# Side-chain choices in a nanobody against a lipoate–protein ligase

The target is a lipoate–protein ligase from Chloroflexota, possibly a single domain of it.

Target sequence: MKTATLTRKIPGGKLVRLDLTYSDHIESAKITGDFFLHPEDTLEALVAVIQGTALPINPTALTAKLEQVLADNNAQLIGASPADLVAILQEALT

Starting nanobody, numbered sequentially rather than by an antibody scheme: QVQLVESGGGLVQPGGSLRLSCAASGIDFRSSSMGWYRQAPGKQRELVARSMDDGVTFYADSVKGRFTISRDNDKSTVYLQMNSLKPEDTAVYYCNIRLFYYDTGELFKSWGQGTQVTVSS

A model of the two together, with the target as the first chain:
Amino acid sequence: MKTATLTRKIPGGKLVRLDLTYSDHIESAKITGDFFLHPEDTLEALVAVIQGTALPINPTALTAKLEQVLADNNAQLIGASPADLVAILQEALT
Amino acid sequence: QVQLVESGGGLVQPGGSLRLSCAASGIDFRSSSMGWYRQAPGKQRELVARSMDDGVTFYADSVKGRFTISRDNDKSTVYLQMNSLKPEDTAVYYCNIRLFYYDTGELFKSWGQGTQVTVSS
């Protein structure tokens, strides 16, 4: 069981912090930062998609899943994008 | 202690205008994201507008073109200019502040007590 914490400033955006525990898959994930997400409970749905993802991640597939979560929740994410979150996830996991 | 004090609500005729103010104290306002929400009787609280600390703004579709959020960092105050008011804009309007603390990862959130806006003949 490994842990990772990574904070990144999105170019043209906001800070995103990831706190992860993982093995051969992502065991737990916490996403925080000064981005804005509405409705706020969409964050739990994003985390639910990330948790349980097998390593190595498929960045294109995971990004599409997160984009679908936003669409399904009629959500607004300001200061970060699903692709940004996945890029930070990949960096934290290497 | 963080305090948010809303003002500017009242009774107005359809087509009228109001300007809401929310003065913040006890917090780093310049680094904070400020929002206006509203709640009509029997409905859930909904986001109306938000001003991020870097000047990015968001508006609900129902108010675009009619409402304008603005901020004055020197006065630690956020405003909501409401024009062309409609009866469906009747609600209690709440100011909201959010501040992210990078070093701890903590997100602080607080609400004002609300100000009533009534749009009626």

All structures and effects on binding described here are a model's predictions, at best reasonable guesses, and none has been measured.

## CDR2 near the target's Lys14 and Phe36

The first variant is D54Y. In the starting binder, Asp54 of CDR2 forms a salt bridge with the target's Lys14. We would expect this variant to bind more weakly than the starting design, which remains the best design so far. The model cannot place Tyr54 reliably. Tyrosine lacks a negative charge, so losing the salt bridge is a likely cause, although the added bulk may also matter.

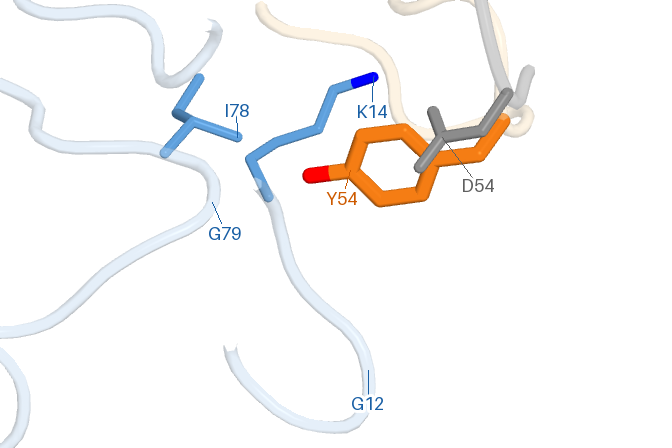
D54Y near the target's Gly12, Lys14, Ile78 and Gly79, with the old side chain in gray, the new one in orange and target residues in blue. In every panel, a dashed line is a polar contact in that particular model; some don't hold up in repeat predictions, and the text doesn't count them.

R50F replaces a CDR2 arginine that rests against the target's Phe36. The predicted verdict is roughly neutral for binding, and Arg50 stays. Phe50 keeps the contact with Phe36, while the binder's Met52 gains one with the target's Phe35 and the binder's Phe100 reaches the target's Leu15. These additions bring no clear benefit, but the result suggests that position 50 can do without a positive charge.

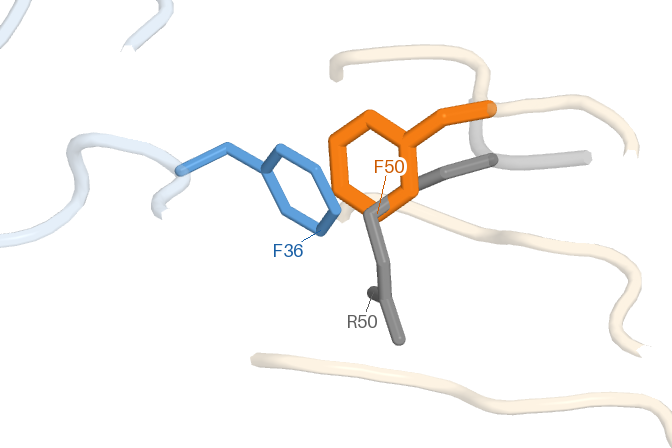
R50F beside the target's Phe36.

D53Y changes the neighboring aspartate to Asp54, which also pairs with the target's Lys14. With this replacement, the modelled binder appears to hold the target less tightly, so Asp53 is retained. Tyr53 has no well-defined position. The two aspartates probably form an acidic patch around the lysine, and neither seems able to make up for a tyrosine in place of the other.

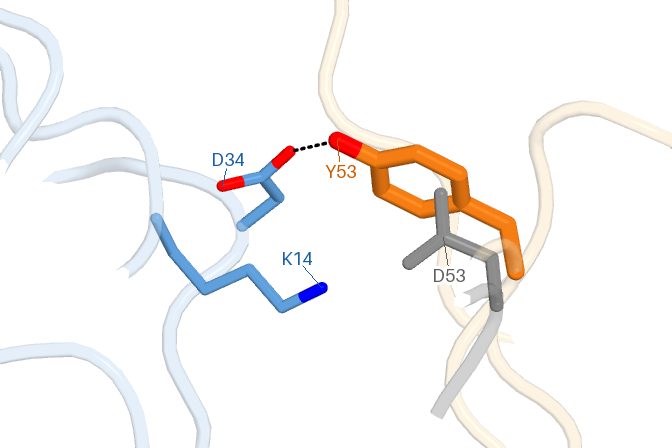
D53Y with the target's Lys14 and Asp34.

## CDR3 along the target's strands

F100I alters a CDR3 phenylalanine that lies over the target's Thr32, Gly33 and Asp34, where a strand runs into a loop. Predicted affinity falls far below that of the best design so far, and the replacement is dropped. The model gives no dependable arrangement for Ile100. Because glycine has no side chain, Gly33 probably offers a flat patch that suits a ring much better than a short, branched side chain.

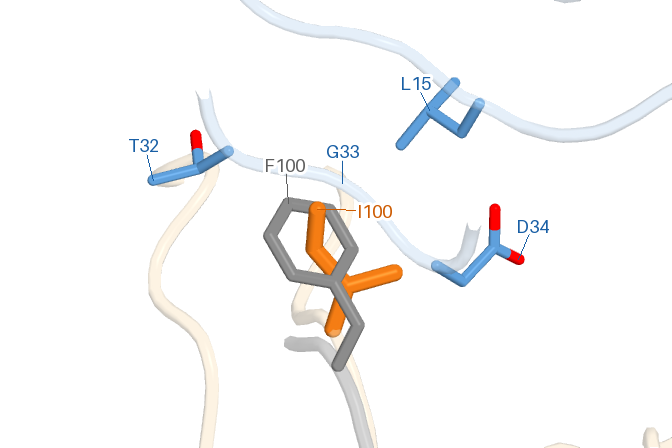
F100I among the target's Leu15, Thr32, Gly33 and Asp34.

F100L tries leucine in place of the same ring over target residues 32 to 34. The computed effect on binding is unfavorable, and Phe100 stays. The placement of Leu100 is also uncertain. Leucine branches farther from the backbone than isoleucine, which may explain the smaller penalty, but neither is flat. Hydrophobicity alone does not seem to be enough here.

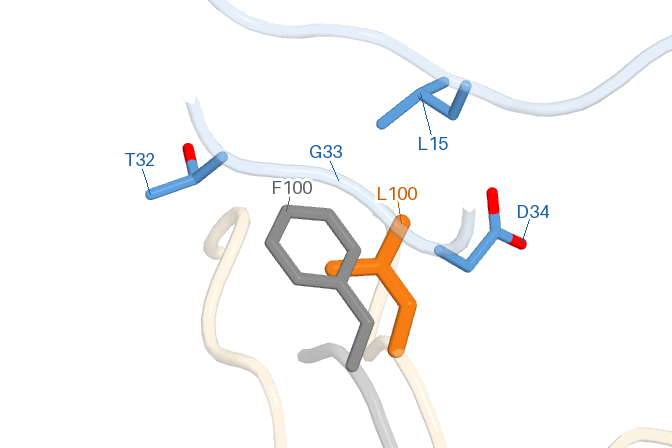
F100L with the target's Leu15, Thr32, Gly33 and Asp34.

F100Y adds a hydroxyl to the ring that covers the target's Thr32, Gly33 and Asp34. The model points to a probable improvement in binding, and this variant becomes the best design so far. Tyr100 keeps all of those contacts and also reaches the target's Leu15. No hydrogen bond appears for the hydroxyl, so the gain plausibly comes from keeping the flat ring while covering a little more surface.

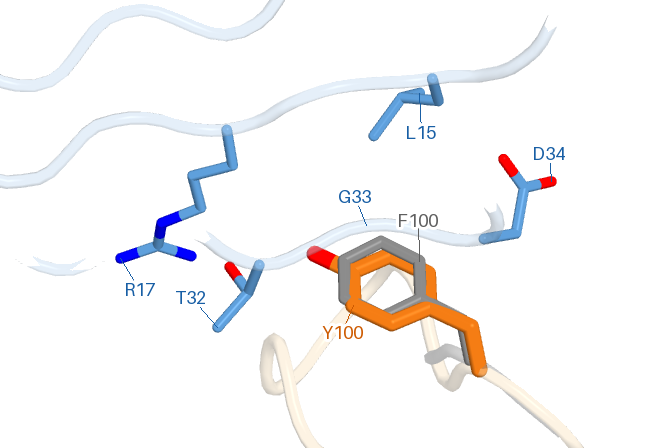
F100Y with the target's Leu15, Arg17, Thr32, Gly33 and Asp34.

G105D, made on the Tyr100 design, replaces a CDR3 glycine that only grazes the target's Arg17 and Thr32. We would expect stronger binding than for the best design so far, and Asp105 is carried forward alongside Tyr100. The aspartate sits against both of those target residues, forms salt bridges with Arg17 and Lys30, and hydrogen-bonds to Thr32. It also comes close to the target's Asp19, a like charge, but the attraction of the basic residues apparently outweighs that repulsion.

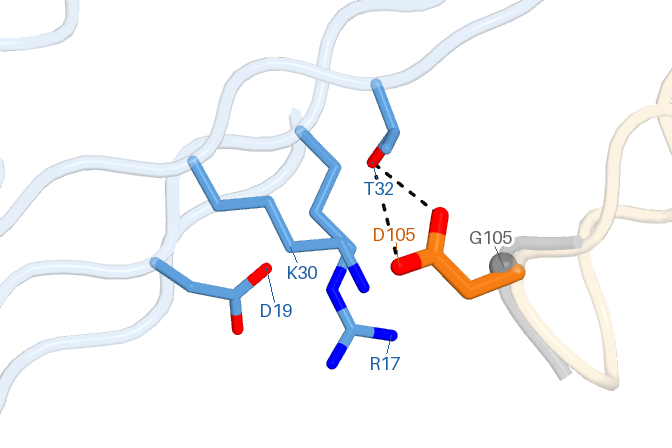
G105D with the target's Arg17, Asp19, Lys30 and Thr32.

## Around the target's Ile78, Phe36 and Glu40

F58Y modifies a CDR2 ring that leans on the target's strand residues Gln76 and Ile78. The modelled verdict is about neutral for binding, so the best design so far keeps Phe58. Tyr58 touches the same residues and finds no new partner. The hydroxyl that helps at position 100 seems merely tolerated here, which shows how much the value of a replacement depends on its surroundings.

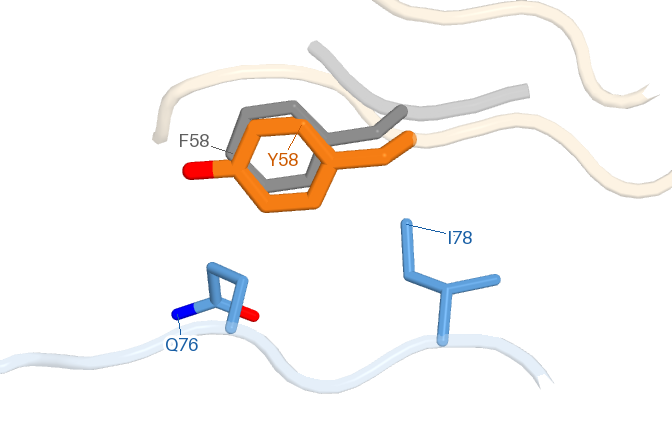
F58Y beside the target's Gln76 and Ile78.

R98Y replaces a CDR3 arginine that lies against the target's Phe36 and forms a salt bridge with Glu40, in a target helix. In the prediction, the binder appears to bind much less tightly, and Arg98 stays. Tyr98 still touches Phe36, but offers Glu40 a hydrogen bond in place of the salt bridge. Elsewhere, the binder's Tyr102 gains a contact and a hydrogen bond with the target's Asp34, while Tyr100 loses Leu15. The missing charge and these shifts in the loop probably cost more than the new contacts return.

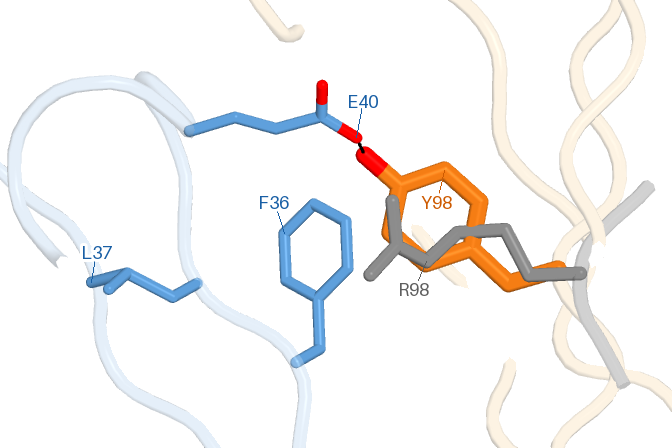
R98Y with the target's Phe36, Leu37 and Glu40.

R98K puts a different positive side chain in place of the arginine that meets the target's Phe36 and Glu40. Computed affinity is greatly diminished relative to the best design so far, and the variant is set aside. The model does not settle on a position for Lys98. Charge alone therefore seems insufficient. Arginine ends in a flat guanidinium group that can both lie against a ring and hydrogen-bond to a carboxylate, a combination that lysine's small amino group imitates poorly.

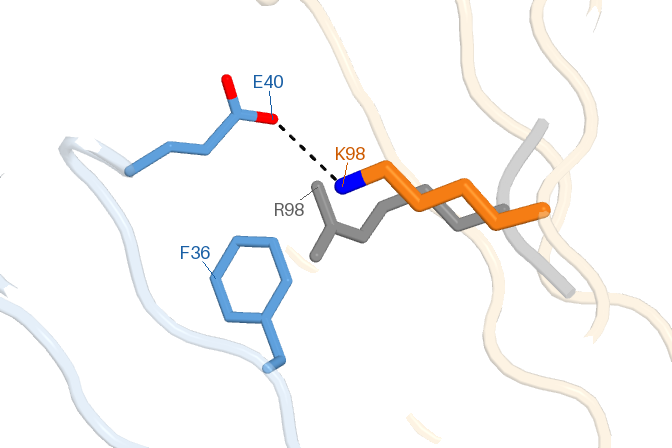
R98K with the target's Phe36 and Glu40.

M52E changes a CDR2 methionine that, in the best design so far, nestles among the target's Lys14, Phe36 and Ile78. The predicted effect on binding is strongly unfavorable, so Met52 is kept. Glu52 cannot be located with confidence. Although a glutamate might in principle pair with Lys14, Asp53 and Asp54 already do so. The replacement probably crowds their negative charges while pressing a carboxylate against the nonpolar Phe36 and Ile78.

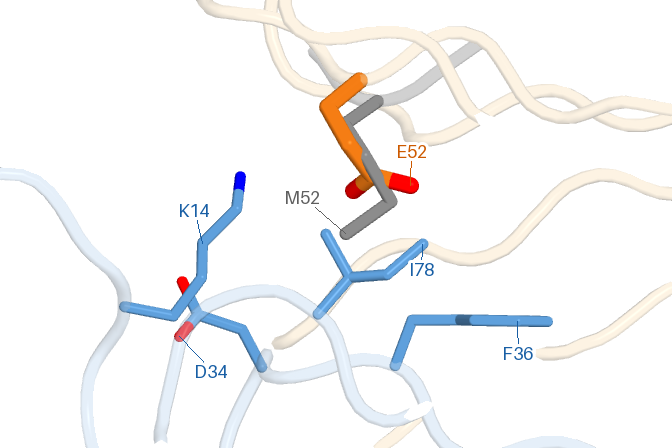
M52E among the target's Lys14, Asp34, Phe36 and Ile78.

F58G removes the side chain that covers the target's Gln76 and Ile78. The model indicates a probable large impairment of binding, and Phe58 remains. No reliable geometry emerges for this variant. Glycine would leave that surface uncovered and may also loosen the binder's backbone. A position that tolerates a small change, as in F58Y, can still be important to the interface.

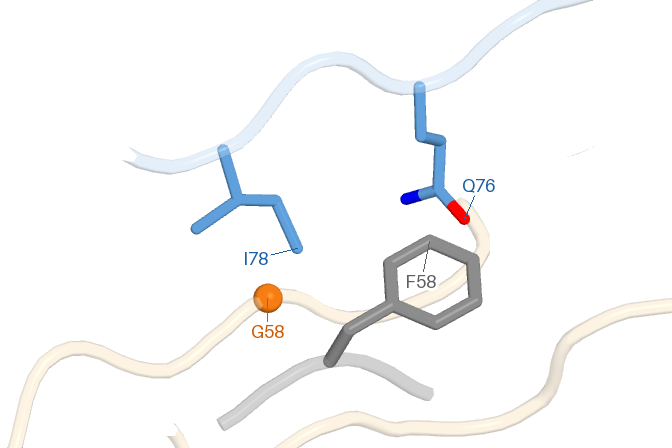
F58G beside the target's Gln76 and Ile78.

R50V puts a short, branched side chain in place of the arginine resting on the target's Phe36. We would expect far weaker binding than for the best design so far, which keeps Arg50. Val50 still touches Phe36, so the contacts alone do not explain the loss. Since phenylalanine is tolerated here in the starting design, size and shape are likelier causes than charge: valine presumably covers less of the target's ring.

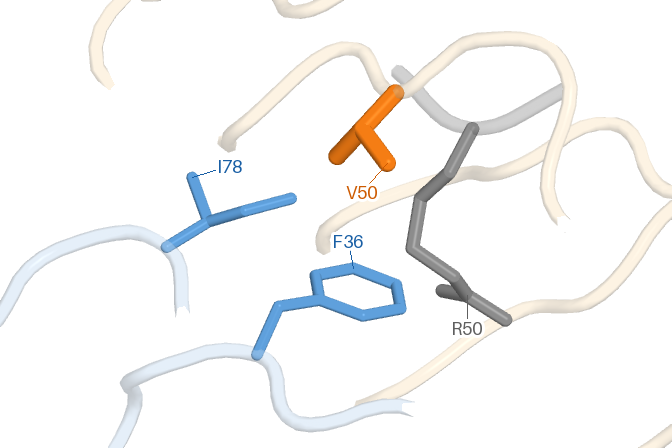
R50V with the target's Phe36 and Ile78.

## Polar and aromatic contacts of CDR3 and CDR2

D105N substitutes an amide for the carboxylate that pairs with the target's Arg17 and Lys30 and hydrogen-bonds to Thr32. The predicted verdict is destabilizing for binding, and Asp105 stays. Asn105 retains only the contact with Arg17, although the binder's Tyr102 now touches the target's Asp34 and hydrogen-bonds to it. Asparagine is nearly the same size as aspartate, so this comparison points to the negative charge as the useful feature.

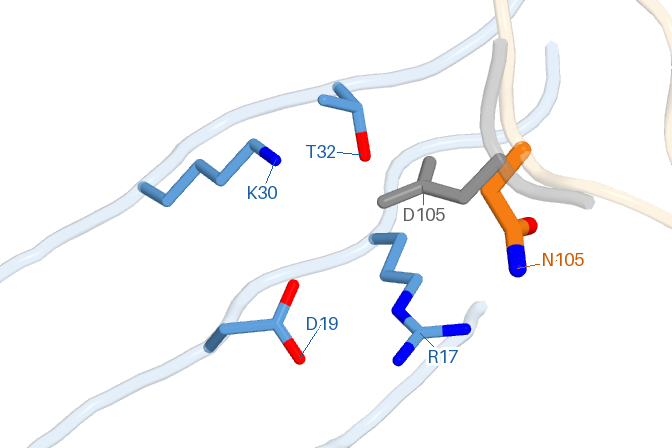
D105N with the target's Arg17, Asp19, Lys30 and Thr32.

R98N shortens and neutralizes the side chain that spans the target's Phe36 and Glu40. With it, the modelled binder appears to grip the target far less tightly, and the replacement is not kept. Asn98 hardly reaches Phe36 and makes no salt bridge, while the binder's Tyr100 loses its contact with Leu15. Taken with the tyrosine and lysine variants, this suggests that the site needs arginine's length, charge and flat tip together.

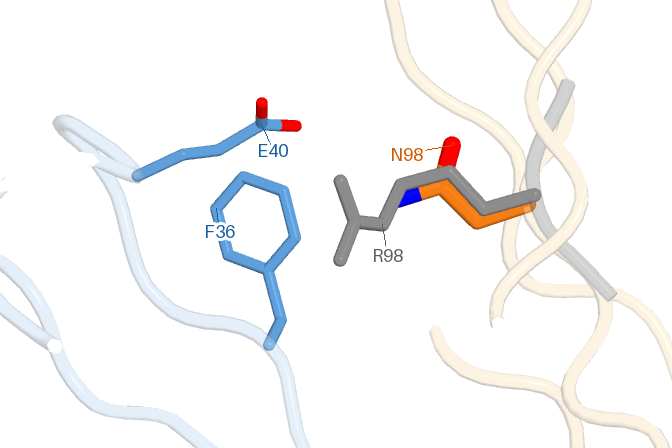
R98N with the target's Phe36 and Glu40.

D105L places a hydrophobic side chain where the aspartate engages the target's Arg17, Lys30 and Thr32. Predicted affinity drops sharply from the best design so far, so Asp105 is again retained. Leu105 touches only Arg17. The binder's Tyr102 gains a hydrogen bond to the target's Asp34, but Tyr100 no longer reaches Leu15. Leucine probably fares worse than asparagine because it gives up polarity as well as charge on a very polar surface.

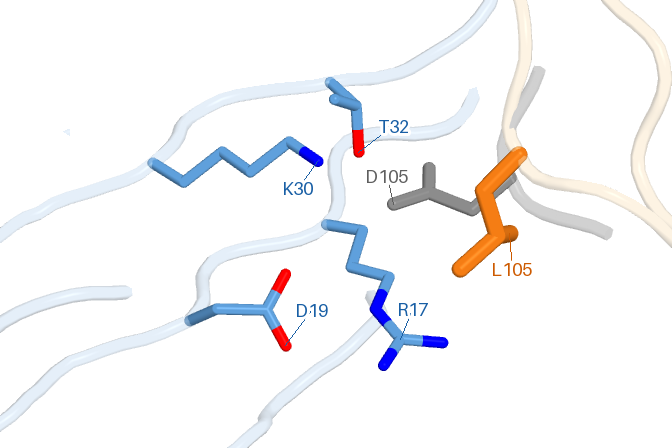
D105L with the target's Arg17, Asp19, Lys30 and Thr32.

R50K exchanges the arginine beside the target's Phe36 for lysine. The computed effect is unfavorable for binding, and Arg50 stays. Lys50 keeps both the charge and the contact with Phe36, so neither accounts for the decline. Shape offers an explanation that fits every variant here: arginine and phenylalanine present broad, flat groups, lysine has their reach without the flat face, and valine has neither.

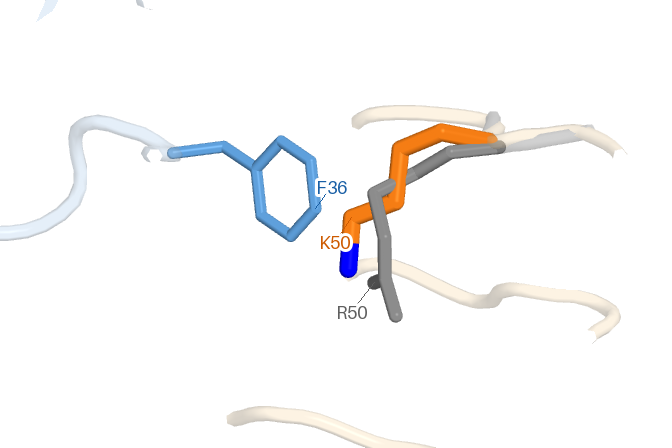
R50K beside the target's Phe36.

F58H introduces a smaller, more polar ring in place of the phenylalanine against the target's Gln76 and Ile78. For binding, the prediction is a probable wash, and the best design so far is unchanged. His58 preserves both contacts. With phenylalanine, tyrosine and histidine all comparable and glycine far behind, this site seems to accept a range of rings, provided something covers it.

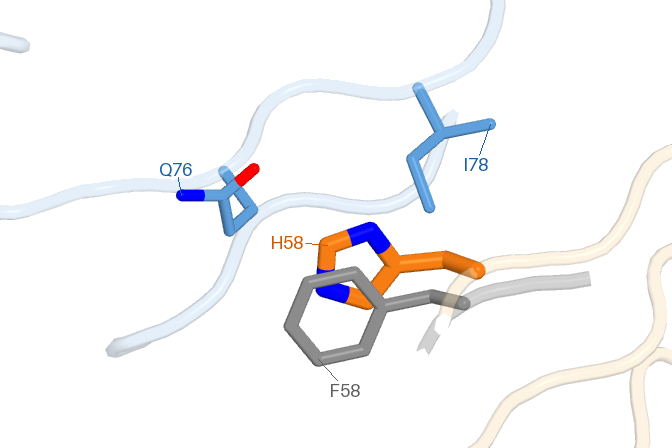
F58H beside the target's Gln76 and Ile78.

## The resulting design and what the target favors

The best design overall carries F100Y and G105D. It is predicted to bind far better than the starting nanobody, although its modelled interface is only moderately confident.

Final sequence: QVQLVESGGGLVQPGGSLRLSCAASGIDFRSSSMGWYRQAPGKQRELVARSMDDGVTFYADSVKGRFTISRDNDKSTVYLQMNSLKPEDTAVYYCNIRLYYYDTDELFKSWGQGTQVTVSS

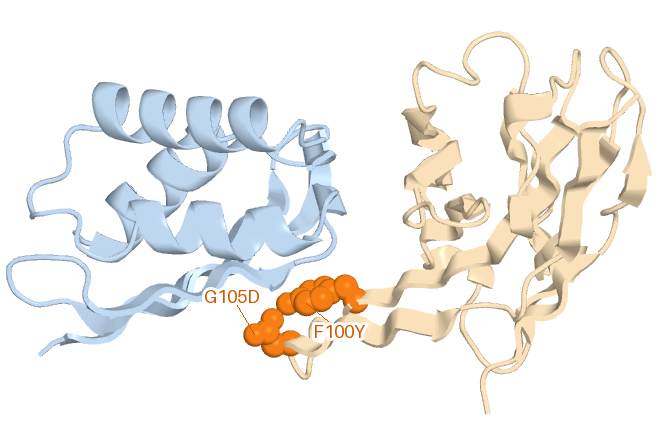
The final complex, with the target in pale blue, the binder in pale orange and the side chains changed by F100Y and G105D as orange spheres.

In CDR3, the predictions favor an aromatic ring at position 100, with tyrosine the best of those tried, over the target's Leu15 and residues 32 to 34. They favor aspartate at 105, facing the target's Arg17, Lys30 and Thr32, and arginine at 98, against the target's Phe36 and Glu40.

In CDR2, they favor keeping Asp53 and Asp54 around the target's Lys14, and the nonpolar Met52 beside its Phe36 and Ile78. Position 50 does best with a large, flat-ended side chain, and position 58 with a ring over the target's Gln76 and Ile78. The binder's framework Leu47 touches the target's Phe36 and His38, and its Lys109 pairs with Glu40, but neither is varied here, so their importance is untested.

The predictions argue against branched aliphatic residues at 100, neutral residues at 105, tyrosine at 53 or 54, an acid at 52, glycine at 58, valine at 50 and the loss of arginine at 98. Even lysine is a poor modelled substitute at 50 and 98, so this target appears to require matching shape as well as matching charge.